Interviewer: What surface of the target does the binder cover?

Designer: A patch of helices, loops and a little strand on PtsN, the PTS IIA-like nitrogen-regulatory protein from Sebaldella. All structures and binding effects here are computed predictions, not measurements.

Interviewer: The target sequence is: MELMDLIDKRCIKLEVDAKNKNDLFDEMIGLLYDADKINSKEGFKEGILHREAQSSTGLGFELAIPHAKSKEVKVPSIAIGFSKEGLDYDAMDGEPVKLIFMIAAPEDGGDLHVMLLAELAKMLIYEDFREQLLNAKSADEVMDIIRDKAKKL

The starting 64-residue minibinder is: RRRELRLFLAFAYQLFLDALNDKLEQEEEDESDFDEDEVDFSDFGSDRPFSKMRDVYRHFMRNQ

Backbone model:
Amino acid sequence: MELMDLIDKRCIKLEVDAKNKNDLFDEMIGLLYDADKINSKEGFKEGILHREAQSSTGLGFELAIPHAKSKEVKVPSIAIGFSKEGLDYDAMDGEPVKLIFMIAAPEDGGDLHVMLLAELAKMLIYEDFREQLLNAKSADEVMDIIRDKAKKL
Amino acid sequence: RRRELRLFLAFAYQLFLDALNDKLEQEEEDESDFDEDEVDFSDFGSDRPFSKMRDVYRHFMRNQ
Repeated sequence: MELMDLIDKRCIKLEVDAKNKNDLFDEMIGLLYDADKINSKEGFKEGILHREAQSSTGLGFELAIPHAKSKEVKVPSIAIGFSKEGLDYDAMDGEPVKLIFMIAAPEDGGDLHVMLLAELAKMLIYEDFREQLLNAKSADEVMDIIRDKAKKL
Repeated sequence: RRRELRLFLAFAYQLFLDALNDKLEQEEEDESDFDEDEVDFSDFGSDRPFSKMRDVYRHFMRNQ
């Protein structure tokens, strides 16, 4: 299963409406729900909040990776959100978050979420890649940027 | 270089935290009959999370 198979264009939001972390979770979970990736917004959100409470998934460098393994996940999926002005996310470096990768993994998927986080890390540690994503003008462009980076790995 | 290493470590922290919490939740479920000496710390570096972050680290170091 390739990383690009887990990203549906319907789950890419080039400018989130959310003004805070909680509304961001609701908005991105809504993308997954509306694309039929999860069975329950509330059930999946419980997983996201449970994981977030252990330690913030705002990594610094304007990047956040909210994630959960949940029985509510029908299809392993990644949602991508952007906030050009930045959101207060309680990130580890104390700065706003502009780029969000939400990862939905099925409970019975084994270590799939680990694999996805590692694959994302190989790309997202590079500032030029994050800047390319932040400058994208469409969901198709986001997909192309990620696909092209994945080929160079 | 320092910024890339810091972000790598932030990713690694997330993965190890997830693996630790999975292990602790599993131990809680099984404790009704078990010897408390059984906590197996070899699973902290469990095959999948540790080996995946090791691969990312090697990739990062090769591209320095």

Each trial mutates the best design so far, the template. The first is H59S, in the binder's second helix. What does His59 touch?

Designer: That is unclear, because the starting design has no reliable placement on the target.

Interviewer: Would switching to H59S improve our hit?

Designer: Yes, it is a predicted improvement and becomes the template. Ser59 rests against the target's Lys122 and makes a backbone hydrogen bond with its Tyr126. A small side chain may let the helix settle there.

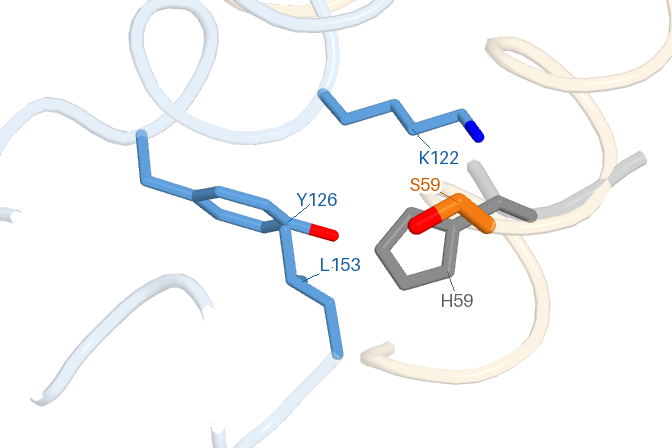
H59S near the target's Lys122, Tyr126 and Leu153, with the old side chain gray, the new one orange and target residues blue. Throughout, dashed lines are the polar contacts of just the one model drawn; only those that persist from model to model count as bonds in the text.

Interviewer: Q14E/D18S is in the first helix. Gln14 hydrogen-bonds to the target's Arg51 and Ser56 backbone and packs against Thr57, Leu59 and Ile65. Asp18 salt-bridges to Arg51, hydrogen-bonds to His67 and touches His113. Does the pair disrupt association?

Designer: Yes, predicted association is disrupted, and the template stays. No dependable pose emerges. Glutamate lacks glutamine's hydrogen-bond donor and serine cannot form a salt bridge, so either could be responsible.

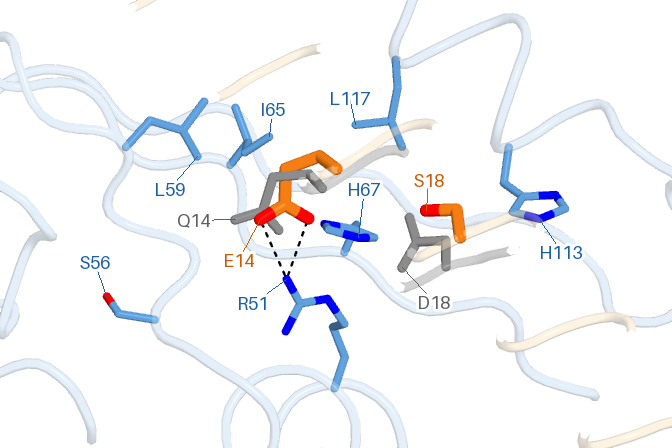
Q14E/D18S with the target's Arg51, Ser56, His67 and His113.

Interviewer: The binder's Tyr13 hydrogen-bonds to the target's Ser55 and leans on Met92. Is Y13L better, worse or the same?

Designer: About the same in the prediction, so it isn't kept. Leu13 only grazes Met92 and loses the hydrogen bond. Small shifts elsewhere, including a bond from the binder's Glu25 to the target's His50, may compensate.

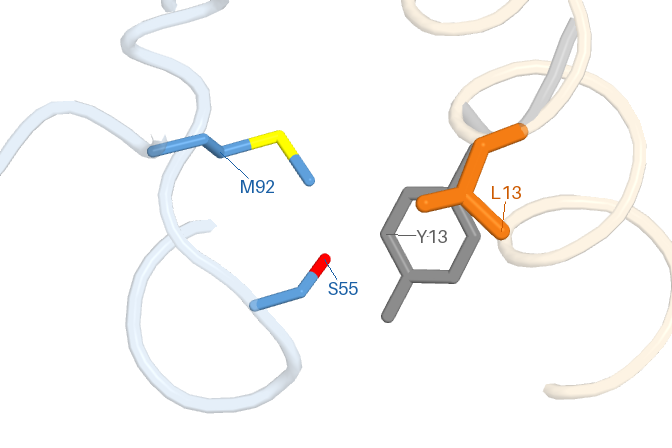
Y13L beside the target's Ser55 and Met92.

Interviewer: Asn21, in the first helix, brushes the target's Gln54. Lys52, in the second, lies against its Val114, Met115 and Ala118. Does N21L/K52L compromise recognition?

Designer: No, predicted recognition improves greatly, and both mutations join the template. Leu21 packs against Gln54, while Leu52 keeps the lysine's three partners. That nonpolar patch plausibly prefers an uncharged side chain, though the credit can't be divided between the leucines.

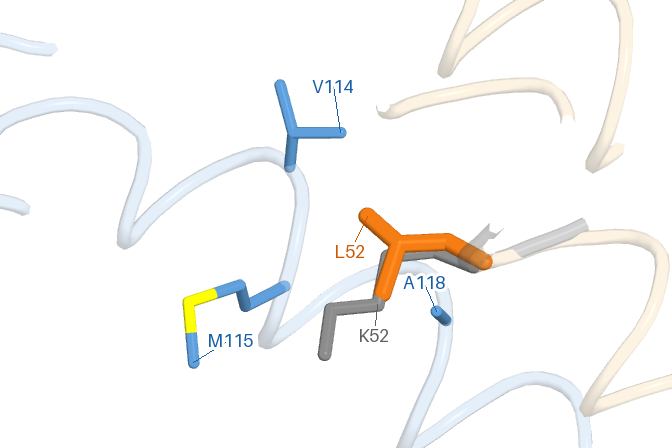
K52L against the target's Val114, Met115 and Ala118.

Interviewer: The binder's Phe11 sits among the target's Leu59, Leu63, Ile65, Ala121 and Leu124, and its Asp55 just reaches Lys122. Does F11E/D55A hold on as well as the template?

Designer: No, it is predicted to hold on far less well, and is dropped. The binder has no convincing placement. Burying a carboxylate in that hydrophobic pocket is the likely cost, although D55A may contribute.

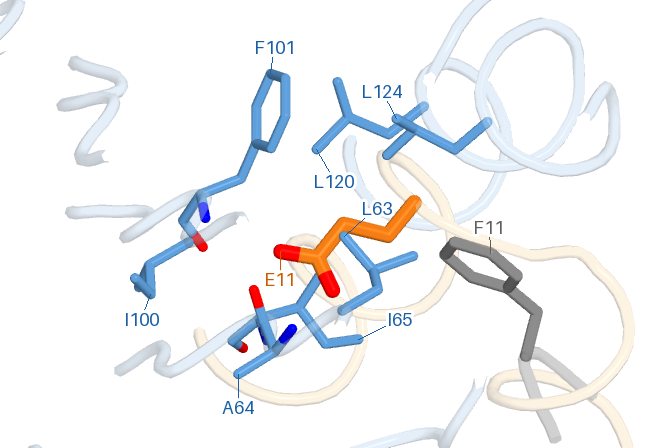
F11E, laid onto the earlier design's pose, among the target's Leu63, Ile65, Leu120 and Leu124.

Interviewer: The binder's Asp18 engages the target's Arg51, His67 and His113. Arg48, in the second helix, salt-bridges to its Asp111 and packs against Met115. Is D18Y/R48L worth pursuing?

Designer: No, predicted binding is far worse, with no trustworthy pose. Both salt bridges lose their charged binder partner, and tyrosine may be too bulky between the histidines. The two effects can't be separated.

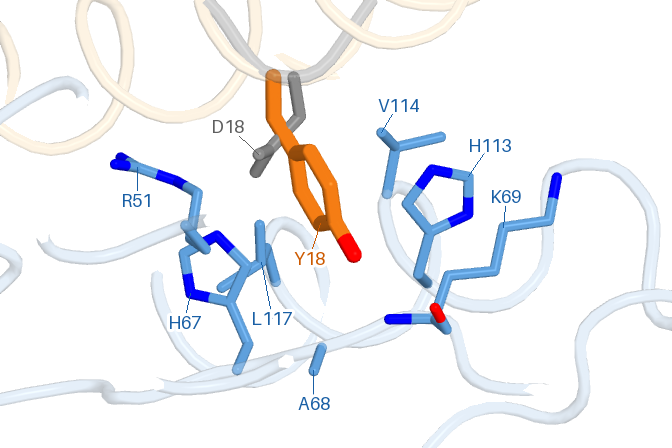
D18Y near the target's Arg51, His67 and His113.

Interviewer: Leu17 lightly touches the target's Arg51 and Ser55, next to the binder's Asp18 with its salt bridge. Would replacing the template with L17G/D18N improve our hit?

Designer: No, it is a large predicted setback, again without a settled pose. Asparagine keeps aspartate's size but not its charge, which hints that the charge matters. However, glycine tends to destabilize helices and could do damage alone.

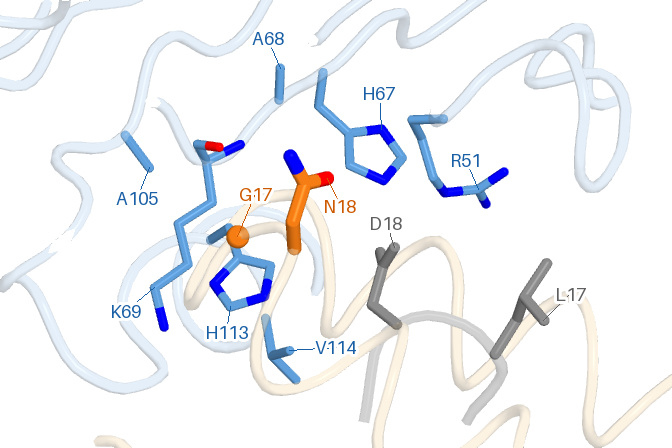
L17G/D18N, laid onto the earlier design's pose, near the target's Arg51, His67 and His113.

Interviewer: In the second helix, Leu52 covers the target's Val114, Met115 and Ala118, while Asn63 skims Tyr126, Lys152 and Leu153. Does L52S/N63W disrupt association?

Designer: Yes, severely, in the prediction, so we keep the template. Trp63 packs against Tyr126, but Ser52 hardly reaches Val114 and Ala118 and leaves Met115. Serine is probably too short to cover a patch that lysine and leucine both span, though the tryptophan could share the blame.

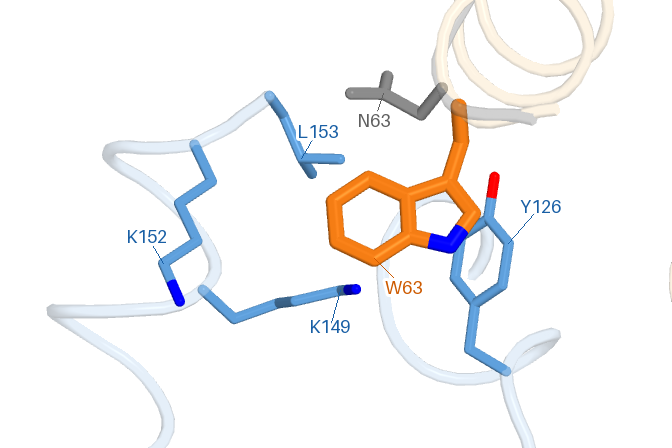
N63W beside the target's Tyr126, Lys152 and Leu153.

Interviewer: The binder's Arg3 lies on the target's Phe61 and salt-bridges to Glu127, close to the like-charged Arg130. Phe11 fills the hydrophobic pocket. Is R3L/F11Q better, worse or the same?

Designer: Worse, as modelled, and it is set aside. The pose shifts, and Leu3 has no stable contact. Gln11 hydrogen-bonds to the backbone of the target's Leu59 and touches Met92, abandoning most of the pocket. A polar amide probably suits that site poorly, but losing Arg3 may also count.

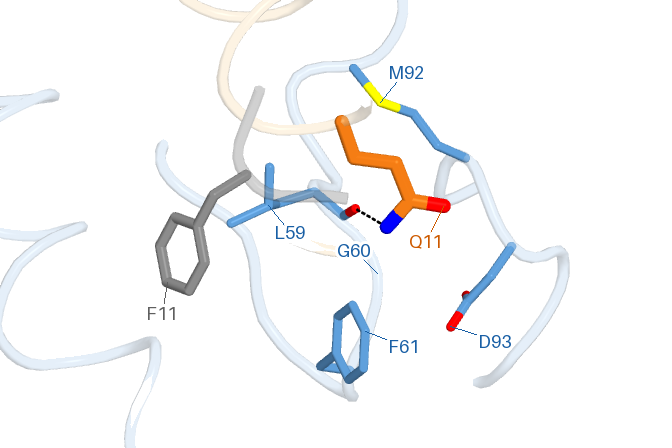
F11Q, with the old binder laid onto the new pose, near the target's Leu59, Phe61 and Met92.

Interviewer: L17F changes only the binder leucine that grazes the target's Arg51 and Ser55. Does it compromise recognition?

Designer: Yes, predicted recognition is compromised, so Leu17 stays. Phe17 packs against Arg51 and Gln54, yet the extra contact brings no benefit. The contacts don't explain the loss.

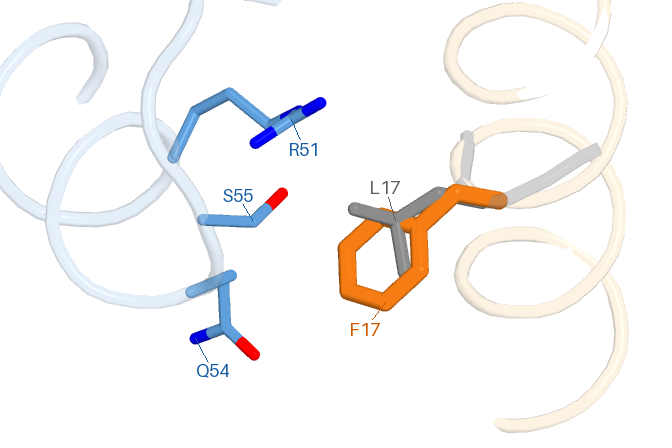
L17F with the target's Arg51, Gln54 and Ser55.

Interviewer: In the first helix, Ala19 brushes the target's Val114. In the second, Phe44 has no lasting target contact, and Phe60 packs against Ile125 and Tyr126. Does A19T/F44R/F60Y hold on as well as before?

Designer: Yes, and it is predicted to hold on better, so all three enter the template. Thr19 and Tyr60 keep their predecessors' partners, and Arg44 stays off the target. The contacts offer no explanation, and no single mutation can claim the gain.

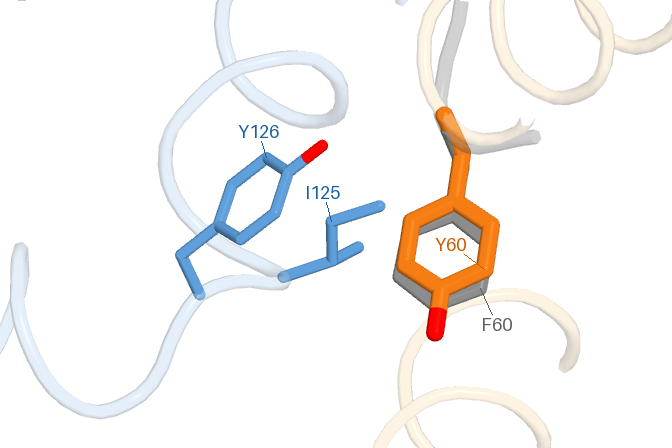
F60Y against the target's Ile125 and Tyr126.

Interviewer: F11V alters just the binder residue surrounded by the target's Leu59, Leu63, Ile65, Ala121 and Leu124. Is it worth pursuing?

Designer: No, it is expected to bind worse. Val11 reaches only Ala121, and new backbone hydrogen bonds from the second helix don't make up the difference. Being hydrophobic seems insufficient here: the side chain must also fill the pocket.

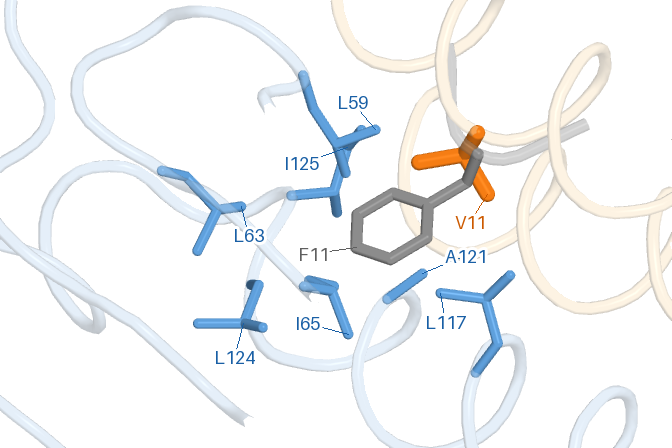
F11V among the target's Leu59, Leu63, Ile65, Ala121 and Leu124.

Interviewer: The binder's Arg3 and Arg6 both lie on the target's Phe61, Arg3 near Arg130, and Phe11 occupies the pocket. Would adopting R3E/R6Y/F11W improve our hit?

Designer: No, it is a predicted setback. Glu3 and Tyr6 still touch Phe61, and Tyr6 hydrogen-bonds to the target's Leu59 backbone, but Glu3 sits near the like-charged Glu127. Trp11 adds contacts with Leu117 and Leu120, while the binder's Leu7 loses Leu59. Charge repulsion or crowding by tryptophan could outweigh the additions.

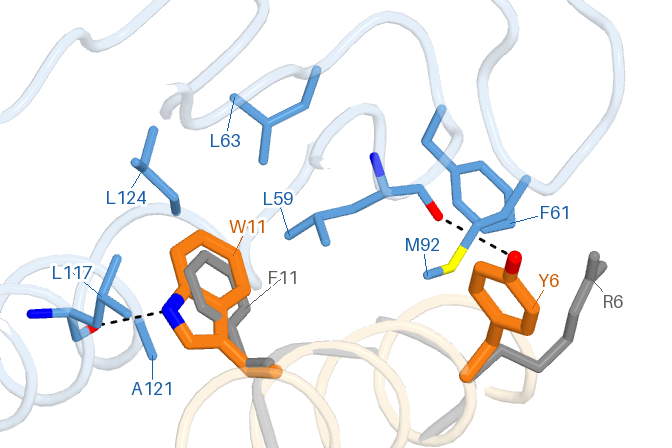
R6Y and F11W with the target's Leu59, Phe61, Leu117 and Leu124.

Interviewer: The binder's Asp18 pairs with the target's Arg51 and contacts His67 and His113, and its Ser59 rests on Lys122. Does D18T/S59Y disrupt association?

Designer: Yes, predicted association suffers badly, and neither mutation is kept. Thr18 hydrogen-bonds to Arg51 and His67 but loses the salt bridge and His113. Tyr59 trades Lys122 for Tyr126, Lys152 and Leu153. That fits a need for charge at 18, a preference for something small at 59, or both.

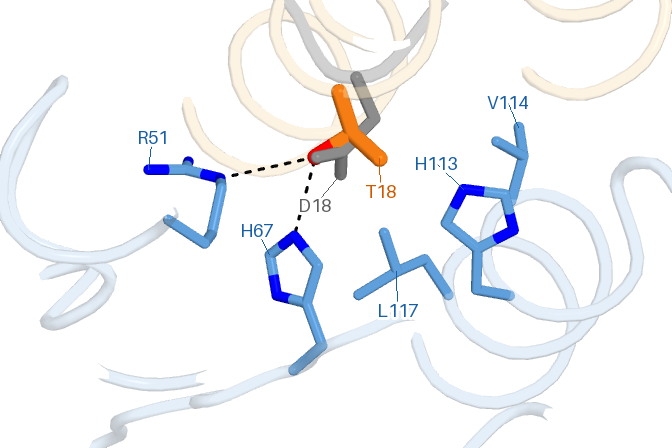
D18T near the target's Arg51, His67 and His113.

Interviewer: In the first helix, Phe8 scarcely touches the target's Ile125, and Leu15 packs against its Val114, Leu117 and Ala118. Is F8M/L15V better, worse or the same?

Designer: Better, by prediction, and it becomes the template. Met8 packs against Ile125, while Val15 keeps Val114 and Leu117. The binder's Glu4, Leu7 and Phe11 gain contacts with Tyr126, Leu63 and Leu120, respectively. Together, the flexible methionine and smaller valine may let the helix seat more snugly.

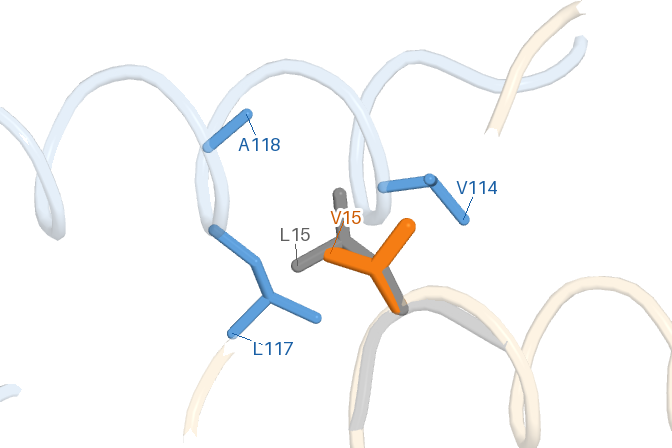
L15V with the target's Val114, Leu117 and Ala118.

Interviewer: The binder's Tyr13 still hydrogen-bonds to the target's Ser55 and packs against Met92. Does Y13K compromise recognition?

Designer: No, predicted recognition is essentially unaffected, and the template stands. Lys13 keeps Met92 but loses Ser55. As with leucine, that hydrogen bond appears dispensable.

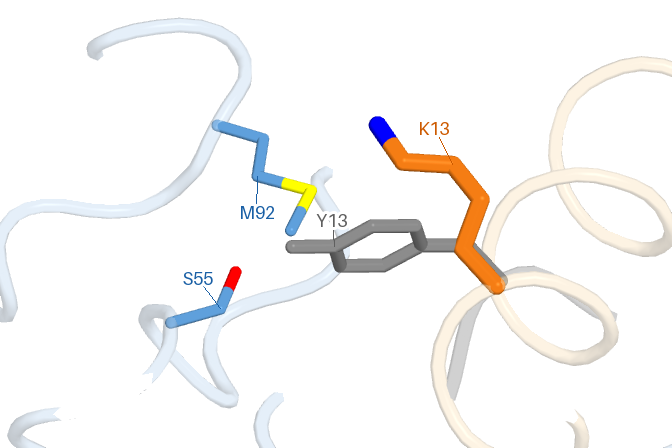
Y13K beside the target's Ser55 and Met92.

Interviewer: Which design comes out best overall?

Designer: The one carrying F8M/L15V/A19T/N21L/F44R/K52L/H59S/F60Y. It has a confidently modelled interface and far better predicted binding than the start.

Its sequence is: RRRELRLMLAFAYQVFLDTLLDKLEQEEEDESDFDEDEVDFSDRGSDRPFSLMRDVYRSYMRNQ

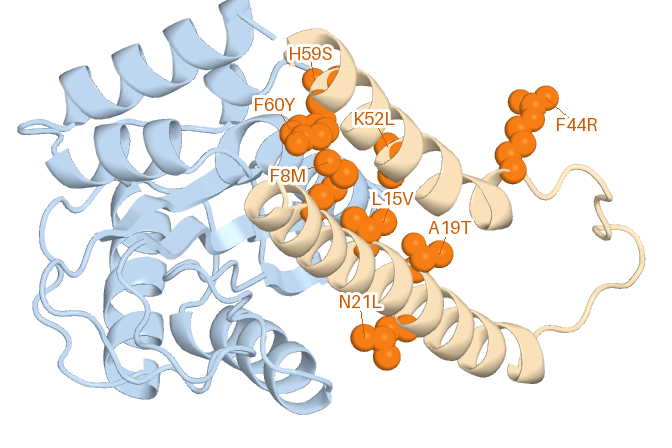
The final complex, with the target pale blue, the binder pale orange and side chains that differ from the start as orange spheres.

Interviewer: What does this target want from a binder?

Designer: In the first helix, the predictions favor phenylalanine at 11, filling the target's pocket of Leu59, Leu63, Ile65, Leu120, Ala121 and Leu124, with Leu7, Met8 and Val15 packing nearby. Beside that core, they favor Gln14 and a negatively charged Asp18 facing the target's Arg51, with Asp18 also meeting His67 and His113. Every variant lacking Asp18 fares worse, though each carries a second mutation. Leu21 covers the target's Gln54, and binder position 13 is tolerant.

In the second helix, they favor leucine at 52 over the target's Val114, Met115 and Ala118, a small residue at 59 and an aromatic at 60 against Ile125 and Tyr126. Arg48 and Asp55 supply salt bridges to the target's Asp111 and Lys122, though neither is tested alone.

They argue against polar or undersized residues at 11, phenylalanine at 17 and, less directly, neutralizing 18 or shrinking 52. Bulkier side chains can add contacts without improving predicted binding.